A binder to this site on a Streptomyces anti-sigma factor antagonist faced a mixed chemical problem. The largely helical surface set tryptophan, leucine and valine, which favor burial, among histidines, hydroxyl groups and charges, which need polar partners once water is displaced.

Target sequence: MREPSSGASEEGAPVLEPVGDGVVLVRVRGNLDDWAGSAELVEALTDVAEGGGRRTVVDLSGVDFADSAGLHALLHGQRKHDKAGVSLVVAGPLSAKVRRLFEVTGTLDAFRFADDVDAAITE

Starting antibody Fv: VH: EVQLVESGGGLVQPGGSLKLSCAASGFTFSDYFMNWVRQAPGKGLEWVARIDNKLYDYDTYYADSVKDRFTISRDDSKNTAYLQMNNLKTEDTAVYYCARLDVKDYFMIDYWGQGTLVTVSS VL: QTVVTQEPSLTVSPGGTVTLTCGSSTGAVTTGQSANWVQQKPGQAPRGLIGSTSKRVSGTPARFSGSLLGGKAALTLSGVQPEDEAEYYCLLWGIFIFVFGGGTKLTVL

In silico complex, binder last:
Amino acid sequence: MREPSSGASEEGAPVLEPVGDGVVLVRVRGNLDDWAGSAELVEALTDVAEGGGRRTVVDLSGVDFADSAGLHALLHGQRKHDKAGVSLVVAGPLSAKVRRLFEVTGTLDAFRFADDVDAAITE
Amino acid sequence: EVQLVESGGGLVQPGGSLKLSCAASGFTFSDYFMNWVRQAPGKGLEWVARIDNKLYDYDTYYADSVKDRFTISRDDSKNTAYLQMNNLKTEDTAVYYCARLDVKDYFMIDYWGQGTLVTVSS
Amino acid sequence: QTVVTQEPSLTVSPGGTVTLTCGSSTGAVTTGQSANWVQQKPGQAPRGLIGSTSKRVSGTPARFSGSLLGGKAALTLSGVQPEDEAEYYCLLWGIFIFVFGGGTKLTVL
């Protein structure tokens, strides 16, 4: 169980958790603003898409900051899921900075969003 | 020392074709995204195309002005990027630069070649 | 289709401070556009100065700084030198593609 700390994010690779019924939860930890973090996310999303499940839930609720590198990784992951016939849902709640990234880039329509992980899993 | 050296420019008639090369050295070429940027005489810079690395499936992207006529490619074993230009038009006349996009630490275009001139004229 | 807008020209005295701006037709410029700044001196190839909004390319003099200012990307030169006379291009990431601004001609006199 991850605990929040005094405003700091815990660094690490995305955590993959099968949650039944062909759904895999991909929990993103820390920020998506450099190559190392973005590359790990691309690898995880590719692996899950090629695994052939029904749905991938990308949990961004733990992400405080992202930039174009992180957004590029997410868009790439969406394309891999579309090609594999696997749905992808981005779960919030999104931080204000992350929501603004999707808004100002005009990419809100590129993804399906859910208010939280539970909603994303059941939709 | 990072170096990018473009070649393959020249004079060609409208409707013709050319293939540009960008030979890279001094860095791990396969880790980077590569771009072509052009500059018409007396004009500003115009982004033309990008090719991503293997992790991103070598995905390619093009400016609308060249889509369906130009093809960017790369050969990581030769540390070289290419731009195949077909159905050339007079408005394609420019110096063509290759440029490296750093995706390791930051998302930025950091190093440029010297450019190669393409002239499309009858 | 995104249009990136820069001042066509600016003038600054040696030792002075000048700020170049870079706006986007799609709205406010944020870190999501990963603004890049590129210098080109007459007759030379372009040279990268700043990327990811504020990060200096190796070898970029400390007098160059990048930031976000009033919904635009900004390049500030403090203590301008005569050799800084050049054209400066802003480049924004516009979802899969990049878009250059028209360039700012900086005159130092």

Structures and outcomes alike came from a prediction model, with nothing measured in the laboratory. Antibody residues are marked VH or VL and numbered sequentially along each chain, not by an antibody scheme; unmarked residues belong to the target. Each mutant was made from, and compared with, the best design so far.

## Mutant 1: VH position 55

VH p.Leu55Trp enlarged a CDR-H2 leucine that lay against Ala39, Val42 and Glu43. The mutation was expected to hurt greatly and was discarded. No reliable complex was predicted, but the indole was plausibly too large to fit against this helix.

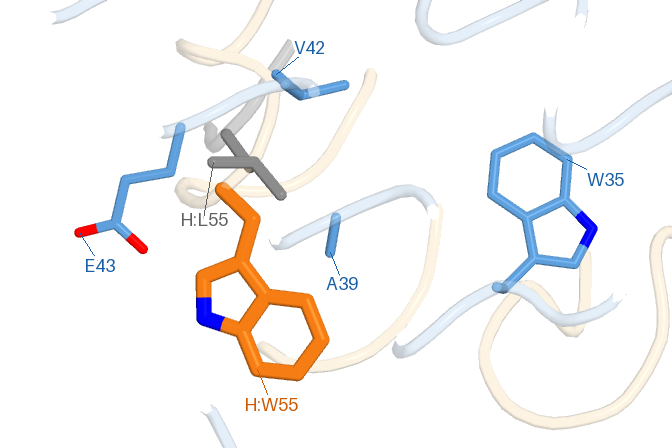
VH p.Leu55Trp beside Trp35, Ala39, Val42 and Glu43, with the old side chain gray, the new one orange and target residues blue. Only one of the repeated predictions is pictured each time, with dashes for its possible hydrogen bonds; the text follows the consensus of the predictions, so the two can differ.

## Mutant 2: VL position 94

VL p.Gly94Leu added a side chain at a CDR-L3 position with no stable target contact. Predicted binding was essentially unchanged, and the glycine stayed. The leucine found no lasting partner either.

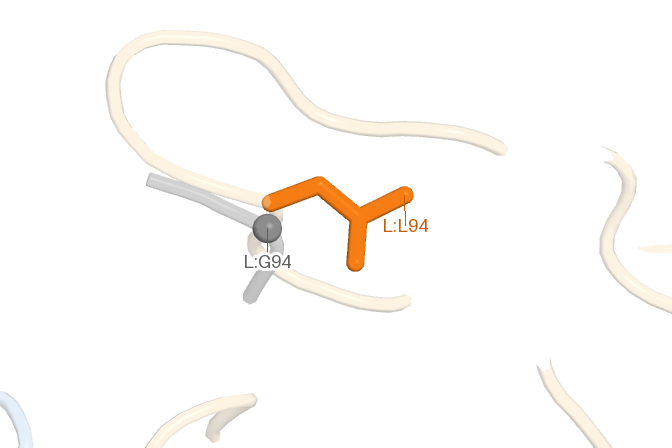
VL p.Gly94Leu, with no target residue near enough to draw.

## Mutant 3: VL position 33

VL p.Gln33Lys replaced a CDR-L1 glutamine that grazed Val104 and Thr105. By the model, this mutant was far less likely to bind, and it was dropped. It could not be placed confidently; a charge beside these uncharged residues may have been costly to desolvate.

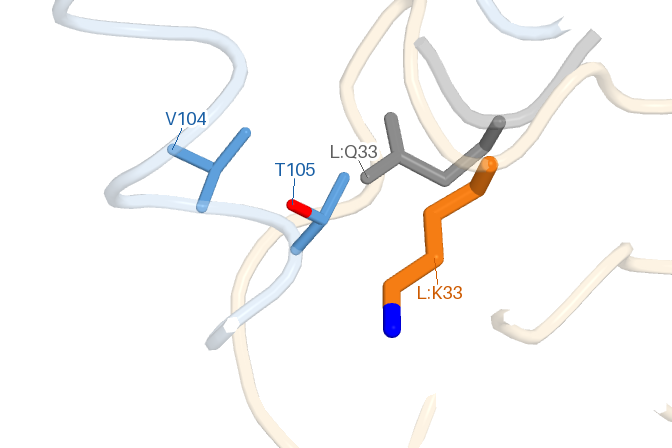
VL p.Gln33Lys near Val104 and Thr105.

## Mutant 4: CDR-H3, CDR-L1 and CDR-L3

VH p.Phe107Tyr and VL p.Gln33Leu changed peripheral residues, the first brushing Ser68 and the second Val104 and Thr105. With them, VL p.Trp93Asp removed a ring resting on Ser68, Leu71 and His72, and VL p.Ile95Val shortened a side chain against Thr105 and Thr107. The combination was expected to help and became the best design so far.

VH Tyr107 now met Trp35, VL Asp93 hydrogen-bonded to Ser68, and VL Val95 lay against Leu71 and Thr105, while VL Leu33 remained marginal. Trading a bulky ring for a small hydrogen-bond acceptor may have suited Ser68, but no mutation could be credited alone.

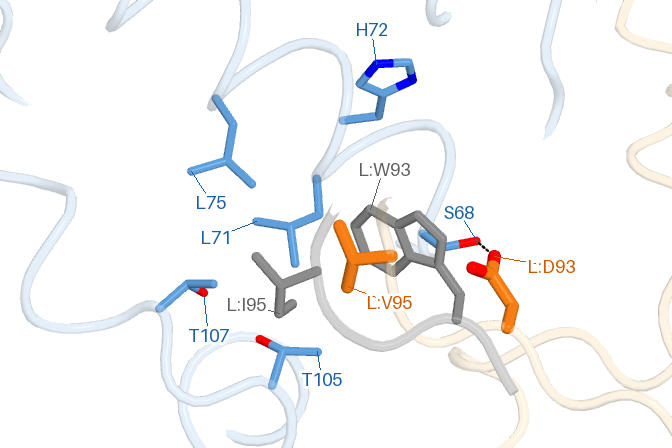
VL p.Ile95Val and VL p.Trp93Asp among Ser68, Leu71, His72, Leu75, Thr105 and Thr107.

## Mutant 5: VH position 103

VH p.Val103Leu lengthened a CDR-H3 side chain touching Trp35. It was expected neither to help nor to hurt, so valine was retained. Leucine touched the same ring, suggesting that either aliphatic group sufficed.

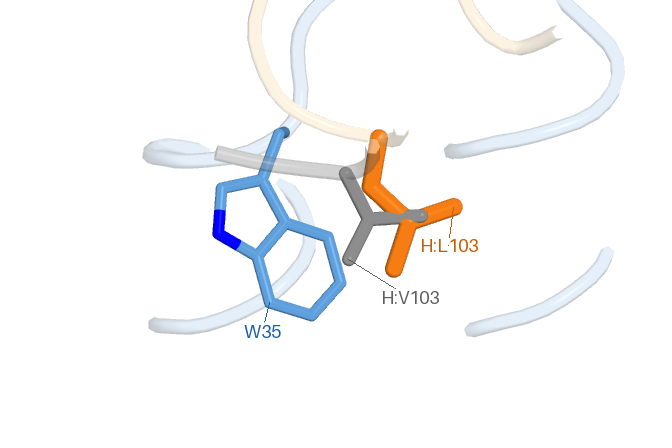
VH p.Val103Leu beside Trp35.

## Mutant 6: CDR-H1, CDR-H2 and CDR-L1

VH p.Phe33Asp removed a ring contacting Trp35 and His72, VH p.Asp52Glu lengthened a hydrogen-bond partner of His72, and VH p.Tyr56Trp enlarged a ring against Val42, His72 and His76. VL p.Leu33Thr altered a residue skimming Leu101, Val104 and Thr105. Together they made binding much less likely, by the model, and none was kept. No dependable structure emerged. Disruption around His72 was a reasonable explanation, although the effects could not be separated.

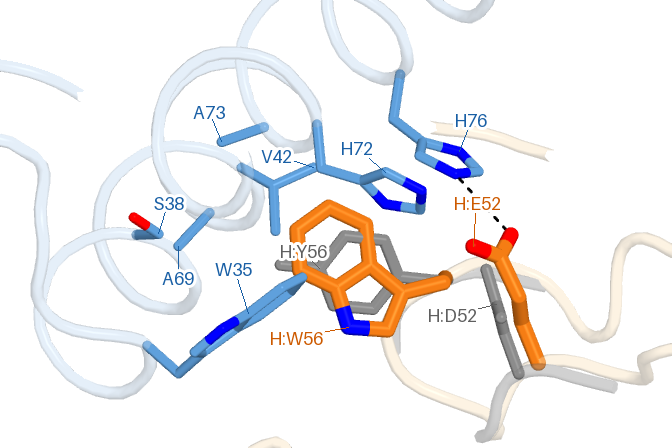
VH p.Tyr56Trp and VH p.Asp52Glu with target residues including Trp35, Val42, His72 and His76.

## Mutant 7: VH position 52

VH p.Asp52Ser changed only the CDR-H2 aspartate that hydrogen-bonded to His72. The mutation was expected to hurt and was rejected. Serine made no steady contact, and a new contact between VL Val95 and Leu75 did not compensate. The histidine probably needed the reach or charge of the carboxylate.

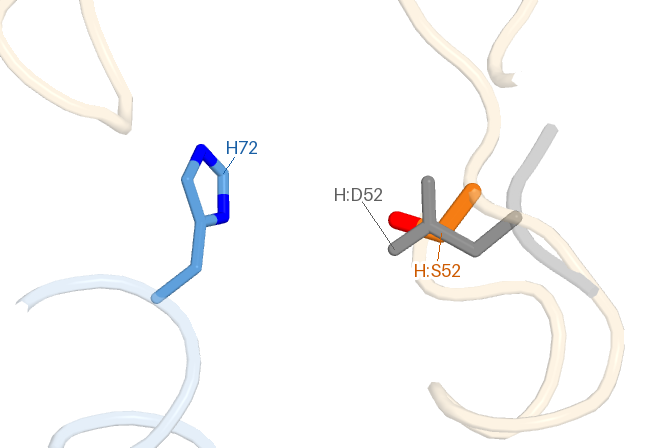
VH p.Asp52Ser beside His72.

## Mutant 8: CDR-H3, CDR-L1 and CDR-L3

VH p.Val103Phe changed a neighbor of Trp35, and VH p.Lys104Trp a residue without a steady partner. VL p.Gly32Trp replaced a glycine whose backbone hydrogen-bonded to that of Ser68, while VL p.Asp93His replaced another hydrogen-bond partner of Ser68. The set was expected to hurt severely and was abandoned. The model gave no trustworthy arrangement; the added rings may have crowded Trp35 and Ser68.

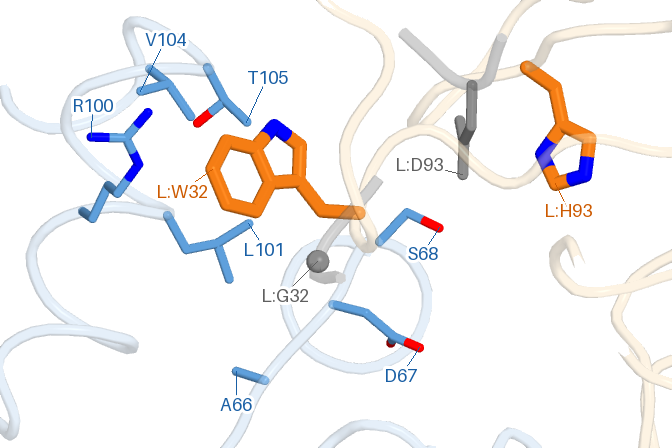
VL p.Gly32Trp and VL p.Asp93His with target residues including Asp67, Ser68, Leu101 and Val104.

## Mutant 9: Isoleucine at VL position 95

VL p.Val95Ile restored the original residue where valine touched Leu71 and Thr105. The mutant was about as likely to bind, by the model, and valine stayed. Isoleucine kept both contacts and added Ser68, so the extra carbon appeared to matter little.

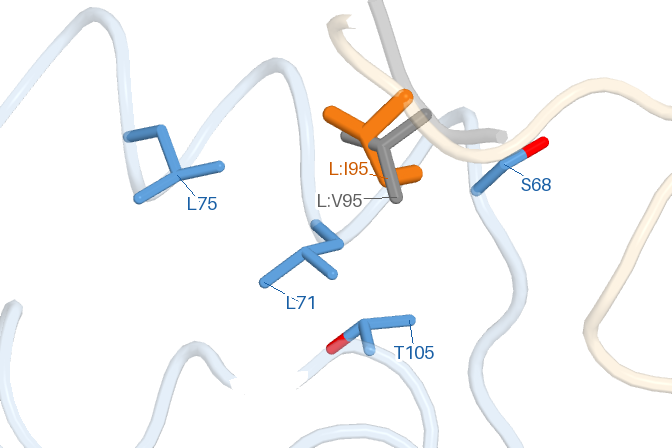
VL p.Val95Ile among Ser68, Leu71, Leu75 and Thr105.

## Mutant 10: Threonine at VL position 95

VL p.Val95Thr exchanged a methyl for a hydroxyl in the same valine, against Leu71 and Thr105. The model judged binding less likely, and valine again remained. Threonine contacted Leu75 instead. Because it resembles valine in shape, and the larger isoleucine was tolerated, polarity was the likely cause.

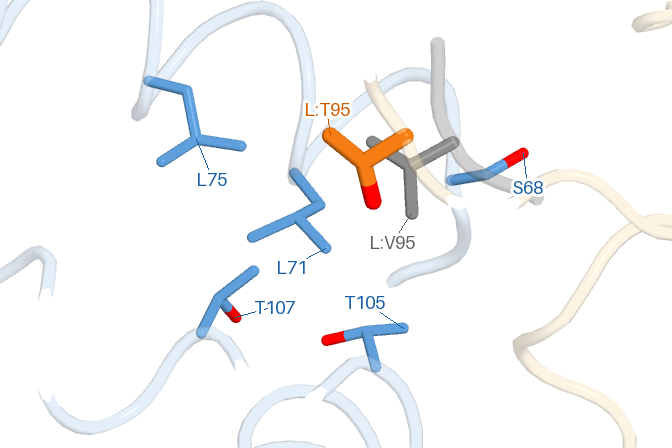
VL p.Val95Thr among Ser68, Leu71, Leu75, Thr105 and Thr107.

## Mutant 11: VH position 59

VH p.Asp59Trp replaced a CDR-H2 aspartate that formed a salt bridge with Arg79. No clear change in binding was predicted, and the mutation was not adopted. Tryptophan lay against Arg79, while VH Leu55 lost contact with Glu43. Aromatic packing against arginine may have offset the lost ion pair.

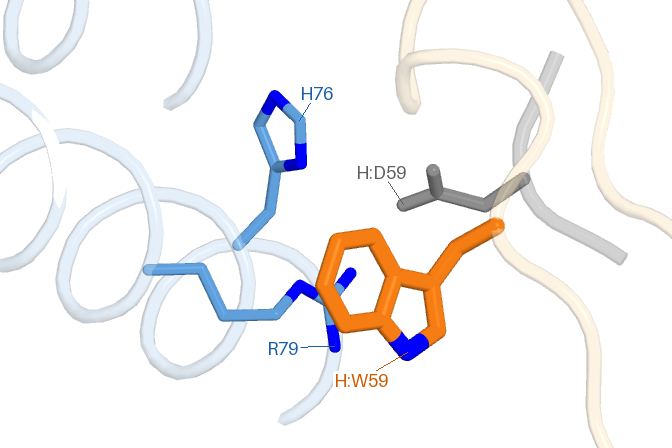
VH p.Asp59Trp beside His76 and Arg79.

## Mutant 12: VL position 34

VL p.Ser34His replaced a CDR-L1 serine that had bonded to Ser68 at the start but by now had no stable contact. This mutant was more likely to bind, by the model, and became the best design so far. Histidine lay against Asp67 and hydrogen-bonded to it, and VL Leu33 settled against Leu101. The longer donor probably reached a carboxylate that serine could not.

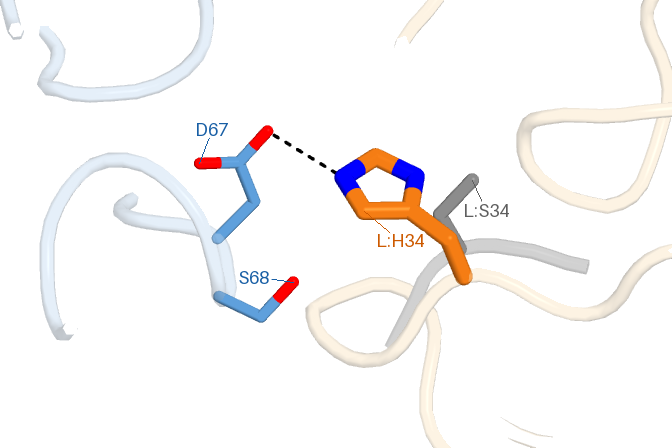
VL p.Ser34His beside Asp67 and Ser68.

## Mutant 13: VL position 94

VL p.Gly94Leu was tried again, the glycine still lacking a steady partner. The mutation was expected to help and was carried forward. Leucine now reached Thr105. Elsewhere, VH Arg50 and VH Tyr61 gained hydrogen bonds to His72, and VH Asp59 gained one to His76. VH Leu55 left Glu43, VL Leu33 left Leu101, and VL Asp93 lost its side-chain bond to Ser68.

These scattered changes suggested that the interface had shifted. The mutations accepted since mutant 2, where the same substitution was neutral, had presumably brought the leucine within reach of the target.

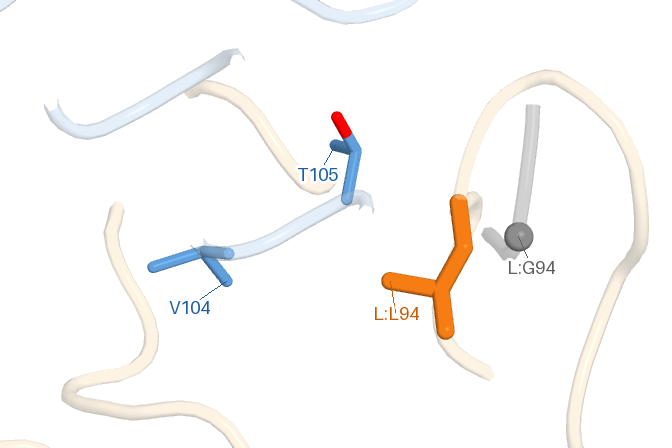
VL p.Gly94Leu near Val104 and Thr105.

## Mutant 14: CDR-H2, CDR-L1 and CDR-L2

VH p.Asp57Thr removed an aspartate that touched His76 and paired with Lys80. VL p.Gly32Lys changed the glycine bonded through its backbone to Ser68, VL p.Leu33His a leucine against Val104, and VL p.Lys55Leu a residue without steady contact. By the model, binding became far less likely, and the set was discarded. No confident complex was available to explain this, though the lost salt bridge and a disturbed CDR-L1 were both candidates.

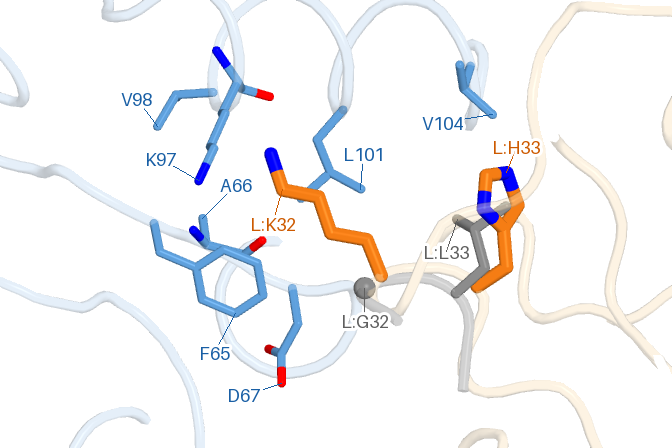
VL p.Gly32Lys and VL p.Leu33His laid onto the earlier design's pose, near target residues including Phe65, Asp67, Leu101 and Val104.

## The resulting design

Mutant 13 was the best overall, with a confidently modelled interface, and was far more likely to bind than the starting Fv, by the model. It carried VH p.Phe107Tyr and, in VL, p.Gln33Leu, p.Ser34His, p.Trp93Asp, p.Gly94Leu and p.Ile95Val.

Final sequences: VH: EVQLVESGGGLVQPGGSLKLSCAASGFTFSDYFMNWVRQAPGKGLEWVARIDNKLYDYDTYYADSVKDRFTISRDDSKNTAYLQMNNLKTEDTAVYYCARLDVKDYYMIDYWGQGTLVTVSS VL: QTVVTQEPSLTVSPGGTVTLTCGSSTGAVTTGLHANWVQQKPGQAPRGLIGSTSKRVSGTPARFSGSLLGGKAALTLSGVQPEDEAEYYCLLDLVFIFVFGGGTKLTVL

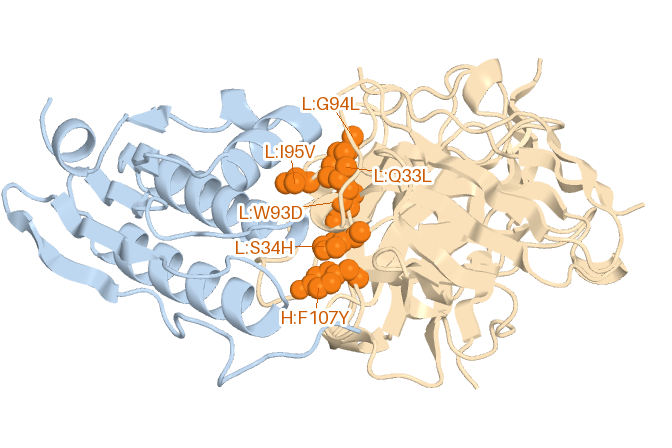
The final complex, with the target pale blue, the binder pale orange and side chains that differ from the start as orange spheres.

The predictions favored surrounding His72 with both rings and polar partners: VH Phe33, VH Tyr56 and VH Tyr61, together with VH Arg50 and VH Asp52, for which serine was a poor substitute. Acidic VH Asp57 and VH Asp59 met Lys80 and Arg79, although tryptophan served equally at VH position 59. Moderate aliphatic side chains at VH positions 55 and 103 suited the surface around Trp35.

In VL, the predictions favored a hydrogen-bond donor at position 34 long enough to reach Asp67, and nonpolar side chains at positions 94 and 95 near Thr105 and Leu71, with the benefit at 94 depending on the other mutations present. VL Gly32 and VL Asp93 held Ser68 through their backbones, and VL Phe96 covered Leu75. The model disfavored tryptophan at VH position 55, lysine at VL position 33 and threonine at VL position 95, as well as the combined changes that rebuilt the VH contacts around His72 or put a large residue in place of VL Gly32.